Researcher: The target is a TetR family transcriptional regulator from Lysobacter, possibly just one domain: MDAKDAFQEGQLTAMQWALLALIEASPSRDSICATALRGVAAHDERYRQSDHSPAVREEFLKGLHTVADLLFAPRGNT

The starting design is a 69-residue minibinder: SAIEILQAVYRPLVKVRREVIAQGGNPRLMRHIRYLFRLIERIARYLIKNSPAEAEAARQLLPKVLPFI

In silico complex, binder last:
Amino acid sequence: MDAKDAFQEGQLTAMQWALLALIEASPSRDSICATALRGVAAHDERYRQSDHSPAVREEFLKGLHTVADLLFAPRGNT
Amino acid sequence: SAIEILQAVYRPLVKVRREVIAQGGNPRLMRHIRYLFRLIERIARYLIKNSPAEAEAARQLLPKVLPFI
Repeated sequence: MDAKDAFQEGQLTAMQWALLALIEASPSRDSICATALRGVAAHDERYRQSDHSPAVREEFLKGLHTVADLLFAPRGNT
Repeated sequence: SAIEILQAVYRPLVKVRREVIAQGGNPRLMRHIRYLFRLIERIARYLIKNSPAEAEAARQLLPKVLPFI
């Protein structure tokens, strides 16, 4: 897996956790976000412990958090 | 709401698909993308059936998703 593919795989992984959270959690946004963020955090830790190169790990995690920040940021920062 | 998150995932997923195709259409990434569109489809169909407040928006989203599956 090269670094460009890893960035996109990170983006897709965060989207997956959002969608899986909708399937498993209650319909409230707060519950869905909490469930998805737990999955993202678990995947982040799994990737930091992996045998992937530092560049691959960095790009995957960057992609993961790019989407996680987009989807789960508080509305209006309140 | 569930439909708001579904819609929020749809747009960047389409964008990433476009980028992956432009980069050569890596089969692993394309398979992952199709799987995510299938998840969106399943959730949209669930909302149509079980969430009257979100059903119309889910009905409008569903045909936008199907071509990517």

Where do they meet?

Modeller: Two binder helices lie against a mostly helical site. The target offers a hydrophobic patch, including L12, M15, L19, L22 and I23, bordered by polar D5, Q8, E9 and Q16. All structures and outcomes here are computed, with no experiment behind them. Substitutions are always in the binder, and each variant is compared with the working design, the best so far.

Researcher: L13 touches target M15, while H32 hydrogen-bonds to target E9 and Q16 and contacts L12. Do L13->V and H32->R improve predicted binding?

Modeller: It appears not; little changes. V13 still reaches M15. R32 keeps histidine's partners, adding a salt bridge to E9 and a hydrogen bond to target T13. Exposed polar bonds compete with water, which may limit their value.

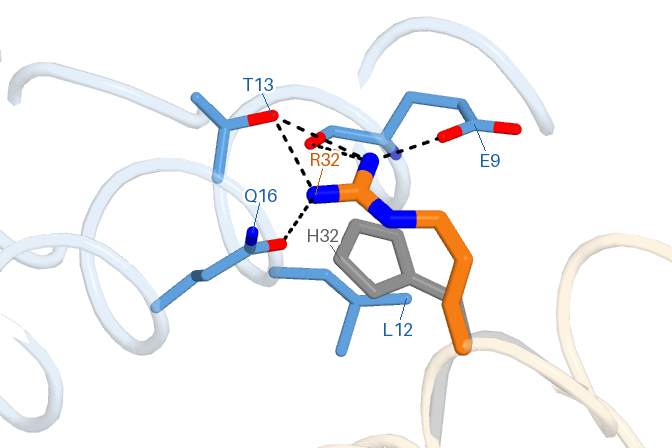
H32->R beside target E9, L12, T13 and Q16, with the old side chain gray, the new one orange and target residues blue. Dashes in these pictures mark polar contacts in a single prediction; the text follows the consensus of the predictions, so the two can differ.

Researcher: L6 rests on target L22, and V20 on target Q8. What do L6->V and V20->I do to predicted affinity?

Modeller: They leave it about unchanged. I20 keeps Q8, while the shorter V6 only grazes L22. Binder L39 and R42 pick up target I23, possibly compensating.

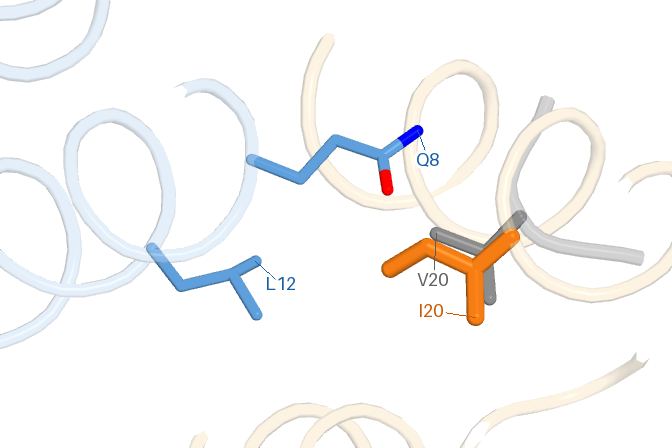
V20->I near target Q8 and L12.

Researcher: L13 meets target M15, and Y35 lies against target Q16. Is the variant with L13->M and Y35->K predicted to bind worse?

Modeller: No, it is equivalent. M13 contacts target L12 as well as M15, while K35 finds no lasting partner. Methionine seems an adequate hydrophobic replacement, and the tyrosine contact may be dispensable.

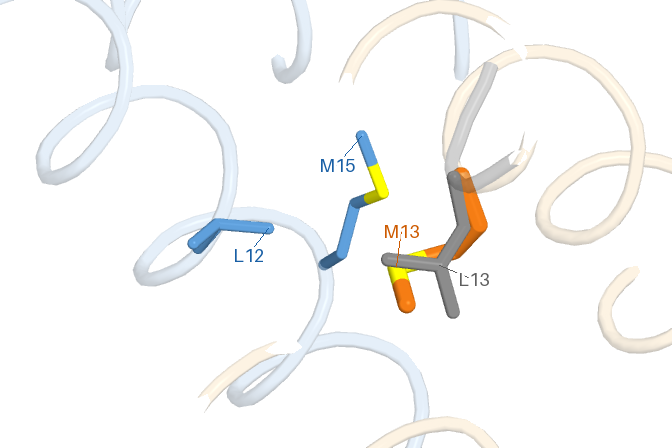
L13->M with target L12 and M15.

Researcher: L29 sits against target D5 and E9, and L13 against target M15. True or false: with L13->V and L29->Y, predicted binding falls below the working design's.

Modeller: True, it is predicted to bind less well, and no reliable placement emerges. V13 is tolerated alongside R32, so suspicion falls on tyrosine's bulky ring, although that substitution is not isolated.

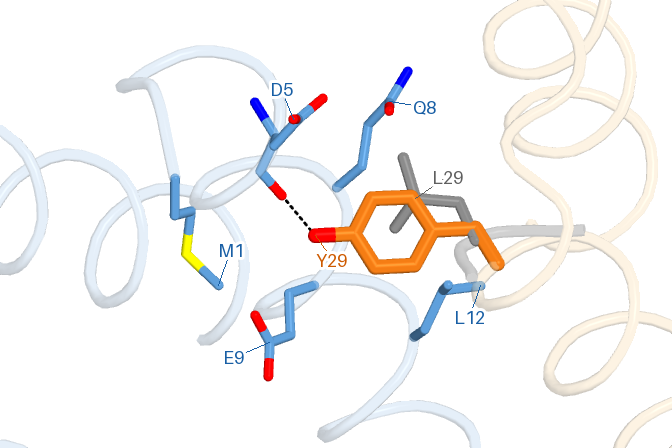
L29->Y near target D5, Q8, E9 and L12.

Researcher: V9 nestles among target M15, L19 and L71, and L13 shares M15. Are V9->T and L13->N deleterious to predicted binding?

Modeller: Yes, severely, and the binder's position becomes uncertain. Both put polar groups against a hydrophobic surface, probably giving up water without finding replacement hydrogen bonds. Either could be responsible.

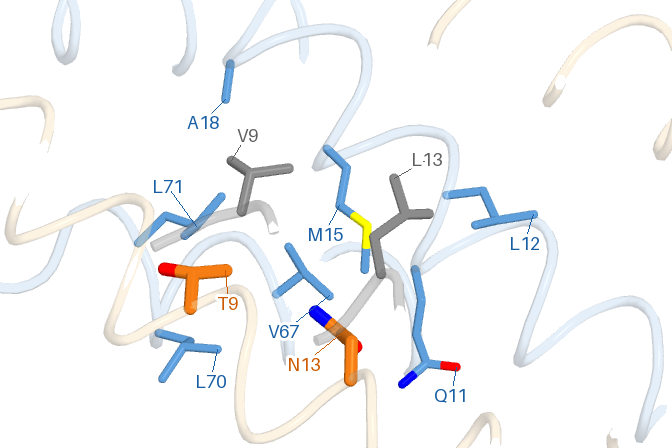
V9->T and L13->N laid onto the earlier design's pose, near target L12, M15 and L71.

Researcher: A8 just brushes target L71, and I40 contacts target L19. Claim: the variant with A8->S and I40->L and the working design have about equal predicted affinity.

Modeller: True, about equal. S8 stays marginal and L40 keeps L19, although binder P12 and L36 lose target M15 and L19, respectively. Leucine preserves isoleucine's size and hydrophobicity, which likely suffices.

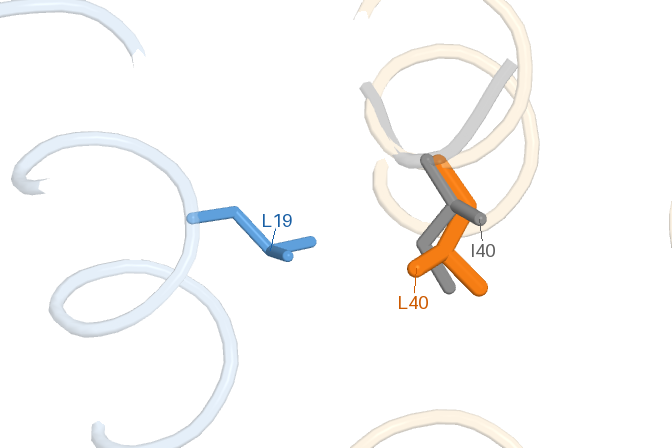
I40->L beside target L19.

Researcher: L6 touches target L22, and I43 covers target L19, L22 and I23. Is predicted binding improved by L6->I and I43->W?

Modeller: It appears not; it holds level. I6 retains L22, and W43 lies against L22 and I23 while hydrogen-bonding to the L19 backbone. There seems to be room for a large hydrophobic ring. The starting sequence remains the working design.

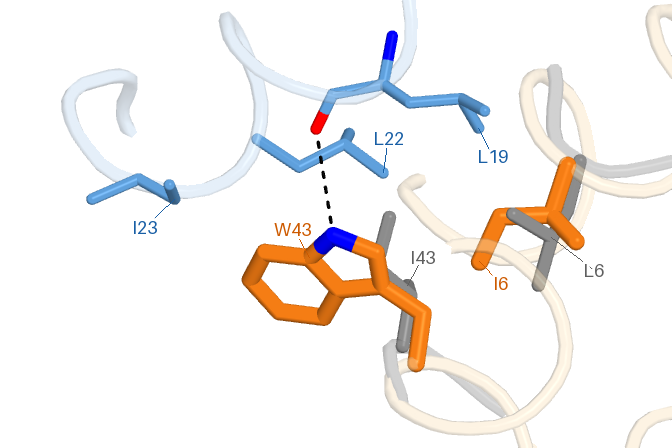
I43->W and L6->I with target L19, L22 and I23.

Researcher: P12 contacts target M15 and L70, while S51, in a loop, has no steady partner. Tell me what P12->Q and S51->D do to predicted affinity.

Modeller: They raise it greatly, and this becomes the working design. Q12 touches the same two residues and D51 stays off the interface. Binder V16 gains target M15, while a few other contacts disappear. Replacing proline could steady the helix, but the contacts don't explain the gain, and neither substitution can be credited alone.

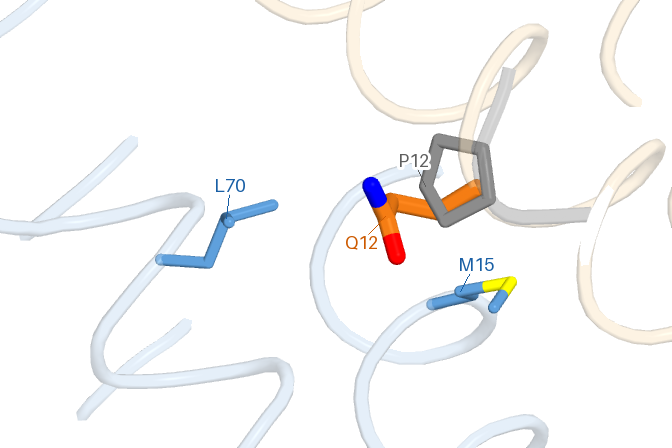
P12->Q next to target M15 and L70.

Researcher: A2 only skims target L22, P27 and I32, and Q12 meets target M15 and L70. Is the variant with A2->R and Q12->P worse in predicted binding?

Modeller: No, it is better, and becomes the working design, carrying R2 and D51. R2 settles against all three residues that alanine skimmed, probably using the hydrocarbon stretch of its long side chain. P12 keeps M15 and L70. Its return suggests that glutamine is not essential to the earlier gain.

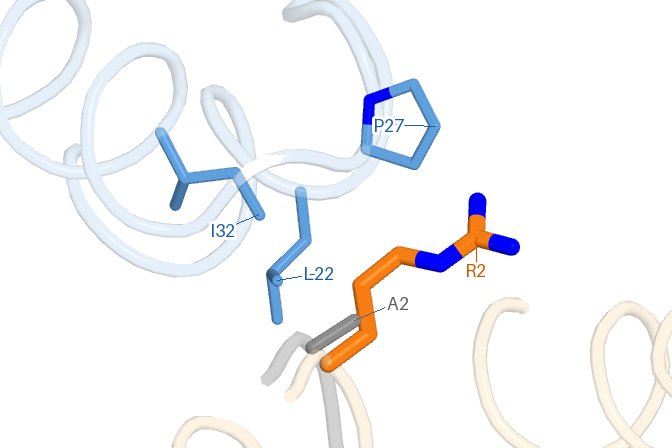
A2->R with target L22, P27 and I32.

Researcher: Loop residue N26 hydrogen-bonds to target D5, and I43 covers target L19, L22 and I23. True or false: with N26->H and I43->K, predicted binding no longer matches the working design's.

Modeller: True, it is far weaker in the model, with no dependable bound arrangement. Lysine's charge probably suits that hydrophobic patch poorly, though changing the partner of D5 may contribute.

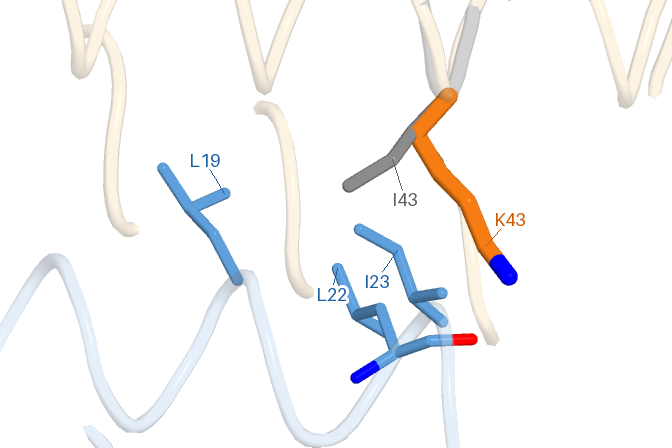
I43->K laid onto the earlier design's pose, beside target L19, L22 and I23.

Researcher: E4 makes no lasting target contact, and L6 leans on target L22. Are E4->S and L6->E deleterious to predicted binding?

Modeller: Yes, strongly. Neither new residue holds on to the target. Binder R2 also loses target L22 and P27, and binder I5 loses target I32. Since valine and isoleucine are tolerated at position 6, the likely problem is a charge loosening this hydrophobic corner.

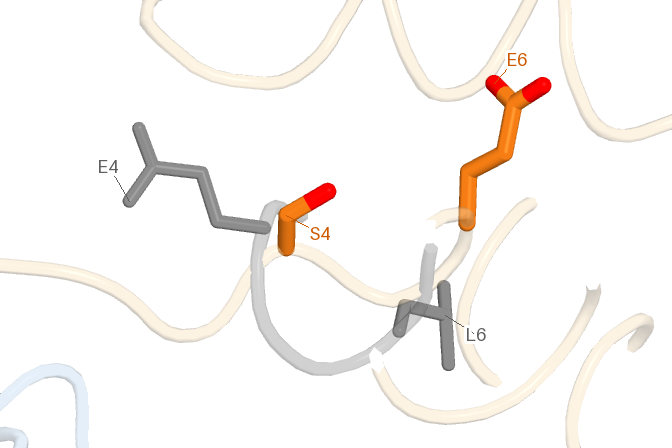
L6->E and E4->S, with the old binder laid onto the new pose and no target residue close enough to draw.

Researcher: R2 contacts target L22, P27 and I32, while L36 spans target L12, M15, Q16 and L19. Claim: R2->M with L36->V leaves predicted binding about equal.

Modeller: False; the variant is predicted to bind far worse. M2 keeps only L22, and V36 scarcely reaches leucine's four partners. Valine looks too short for this central position, but the losses at position 2 could matter too.

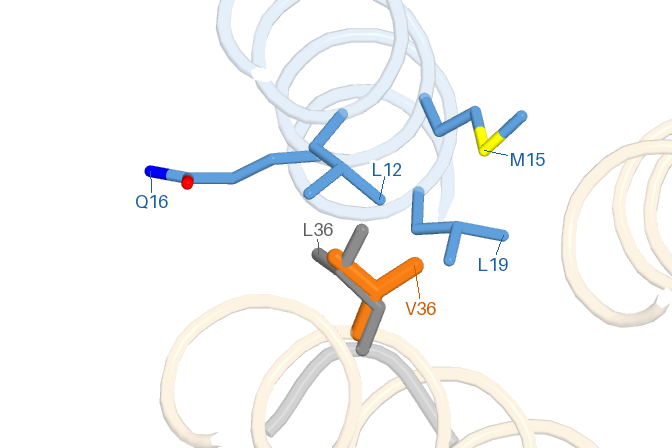
L36->V facing target L12, M15, Q16 and L19.

Researcher: L36 has those same four partners, and L39 touches target L19. Do L36->R and L39->F improve predicted binding?

Modeller: It appears not; it stays about the same. R36 lies along target L12, Q16 and L19, hydrogen-bonding to Q16 and the L12 backbone. F39 spreads over target Q16, L19, L20 and I23. Binder H32 and Y35 lose Q16, perhaps offsetting the gains. Arginine plausibly fits because it has the reach valine lacks and finds partners for its polar tip.

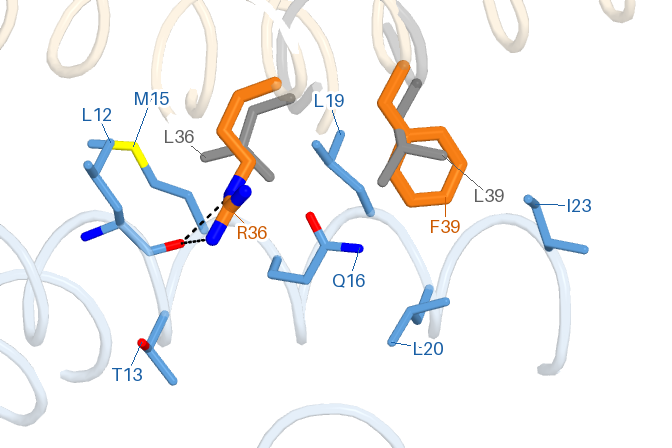
L36->R and L39->F with target L12, Q16, L19, L20 and I23.

Researcher: N26 hydrogen-bonds to target D5, and L39 rests on target L19. What do N26->V and L39->A do to predicted affinity?

Modeller: They leave it essentially unchanged. V26 and A39 barely reach those partners, so neither contact seems essential. That also makes K43 the likelier culprit in its pairing with H26.

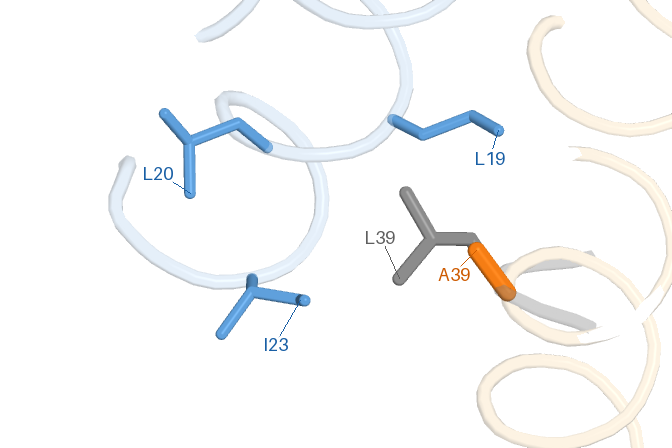
L39->A near target L19, L20 and I23.

Researcher: A8 brushes target L71, and L13 contacts target M15. Is the variant with A8->V and L13->G predicted to bind worse?

Modeller: Yes, much worse. V8 has no steady partner and G13 hardly meets M15. Binder V9 also loses target L71, and binder R2 loses target P27. Glycine removes a hydrophobic side chain and tends to destabilize helices, making it the likelier cause.

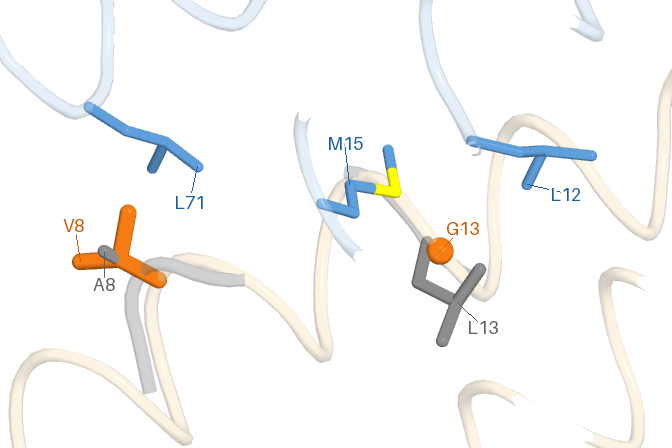
L13->G and A8->V near target L12, M15 and L71.

Researcher: E19 grazes target Q8, while Q23 hydrogen-bonds to Q8 and touches target K4. True or false: with E19->W and Q23->R, predicted binding drops below the working design's.

Modeller: False; it is predicted to bind just as well. W19 remains peripheral. R23 keeps both of glutamine's contacts and adds a salt bridge to target D5. As with R32, an extra charge pair on the polar rim seems to add little.

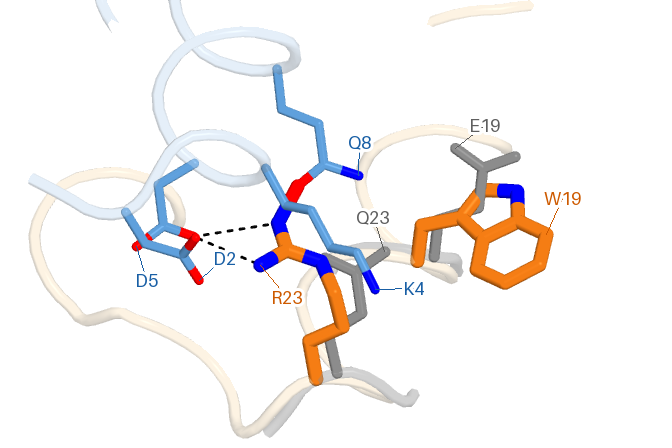
Q23->R and E19->W near target K4, D5 and Q8.

Researcher: V9 sits among target M15, L19 and L71, and I43 against target L19, L22 and I23. Are V9->M and I43->E deleterious to predicted binding?

Modeller: Yes, markedly. M9 keeps valine's partners and adds target A18, whereas E43 retains only L22. Position 43 probably needs hydrophobicity, since variants with either charge there fare badly, though crowding by methionine cannot be excluded.

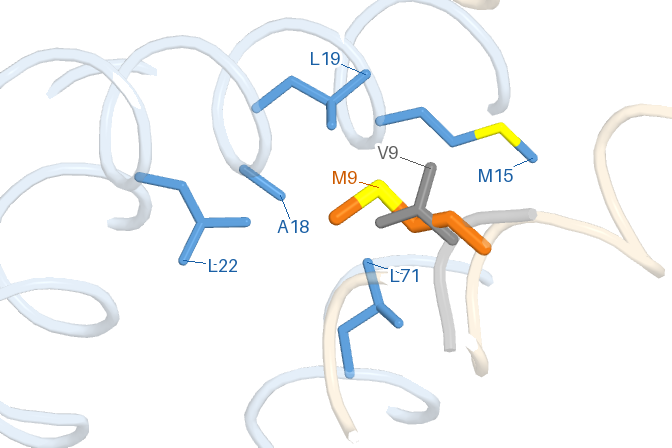
V9->M among target M15, A18, L19, L22 and L71.

Researcher: Which design is best overall?

Modeller: The one carrying A2->R and S51->D, with proline back at position 12. Its interface is confidently modelled, and its predicted binding is far better than the start's: SRIEILQAVYRPLVKVRREVIAQGGNPRLMRHIRYLFRLIERIARYLIKNDPAEAEAARQLLPKVLPFI

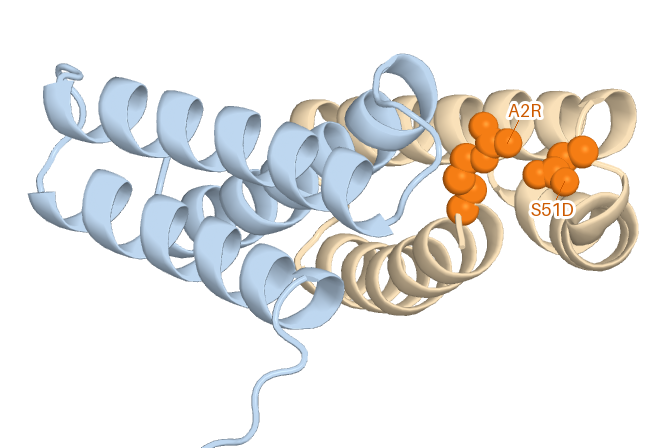
The final complex, with the target pale blue, the binder pale orange and side chains that differ from the start as orange spheres.

Researcher: What does this target want from a binder?

Modeller: The predictions favor hydrophobic cover for the target's M15, L19, L22 and I23, with paired substitutions leaving individual roles as inferences. On the binder, that means valine at 9, leucine, methionine or perhaps valine at 13, an aliphatic residue at 6, and isoleucine or tryptophan at 43. Position 36 needs reach, from leucine or, alongside F39, arginine. Arginine at 2 extends the interface over target P27 and I32. D51 is worth retaining, though any role is unexplained.

Binder positions 26, 35 and 39 look forgiving, and extra salt bridges to target D5 or E9 bring no clear predicted benefit. The things to avoid are charge at 6 or 43, polar residues at 9 and 13 together, glycine at 13, a short side chain at 36, and probably tyrosine at 29.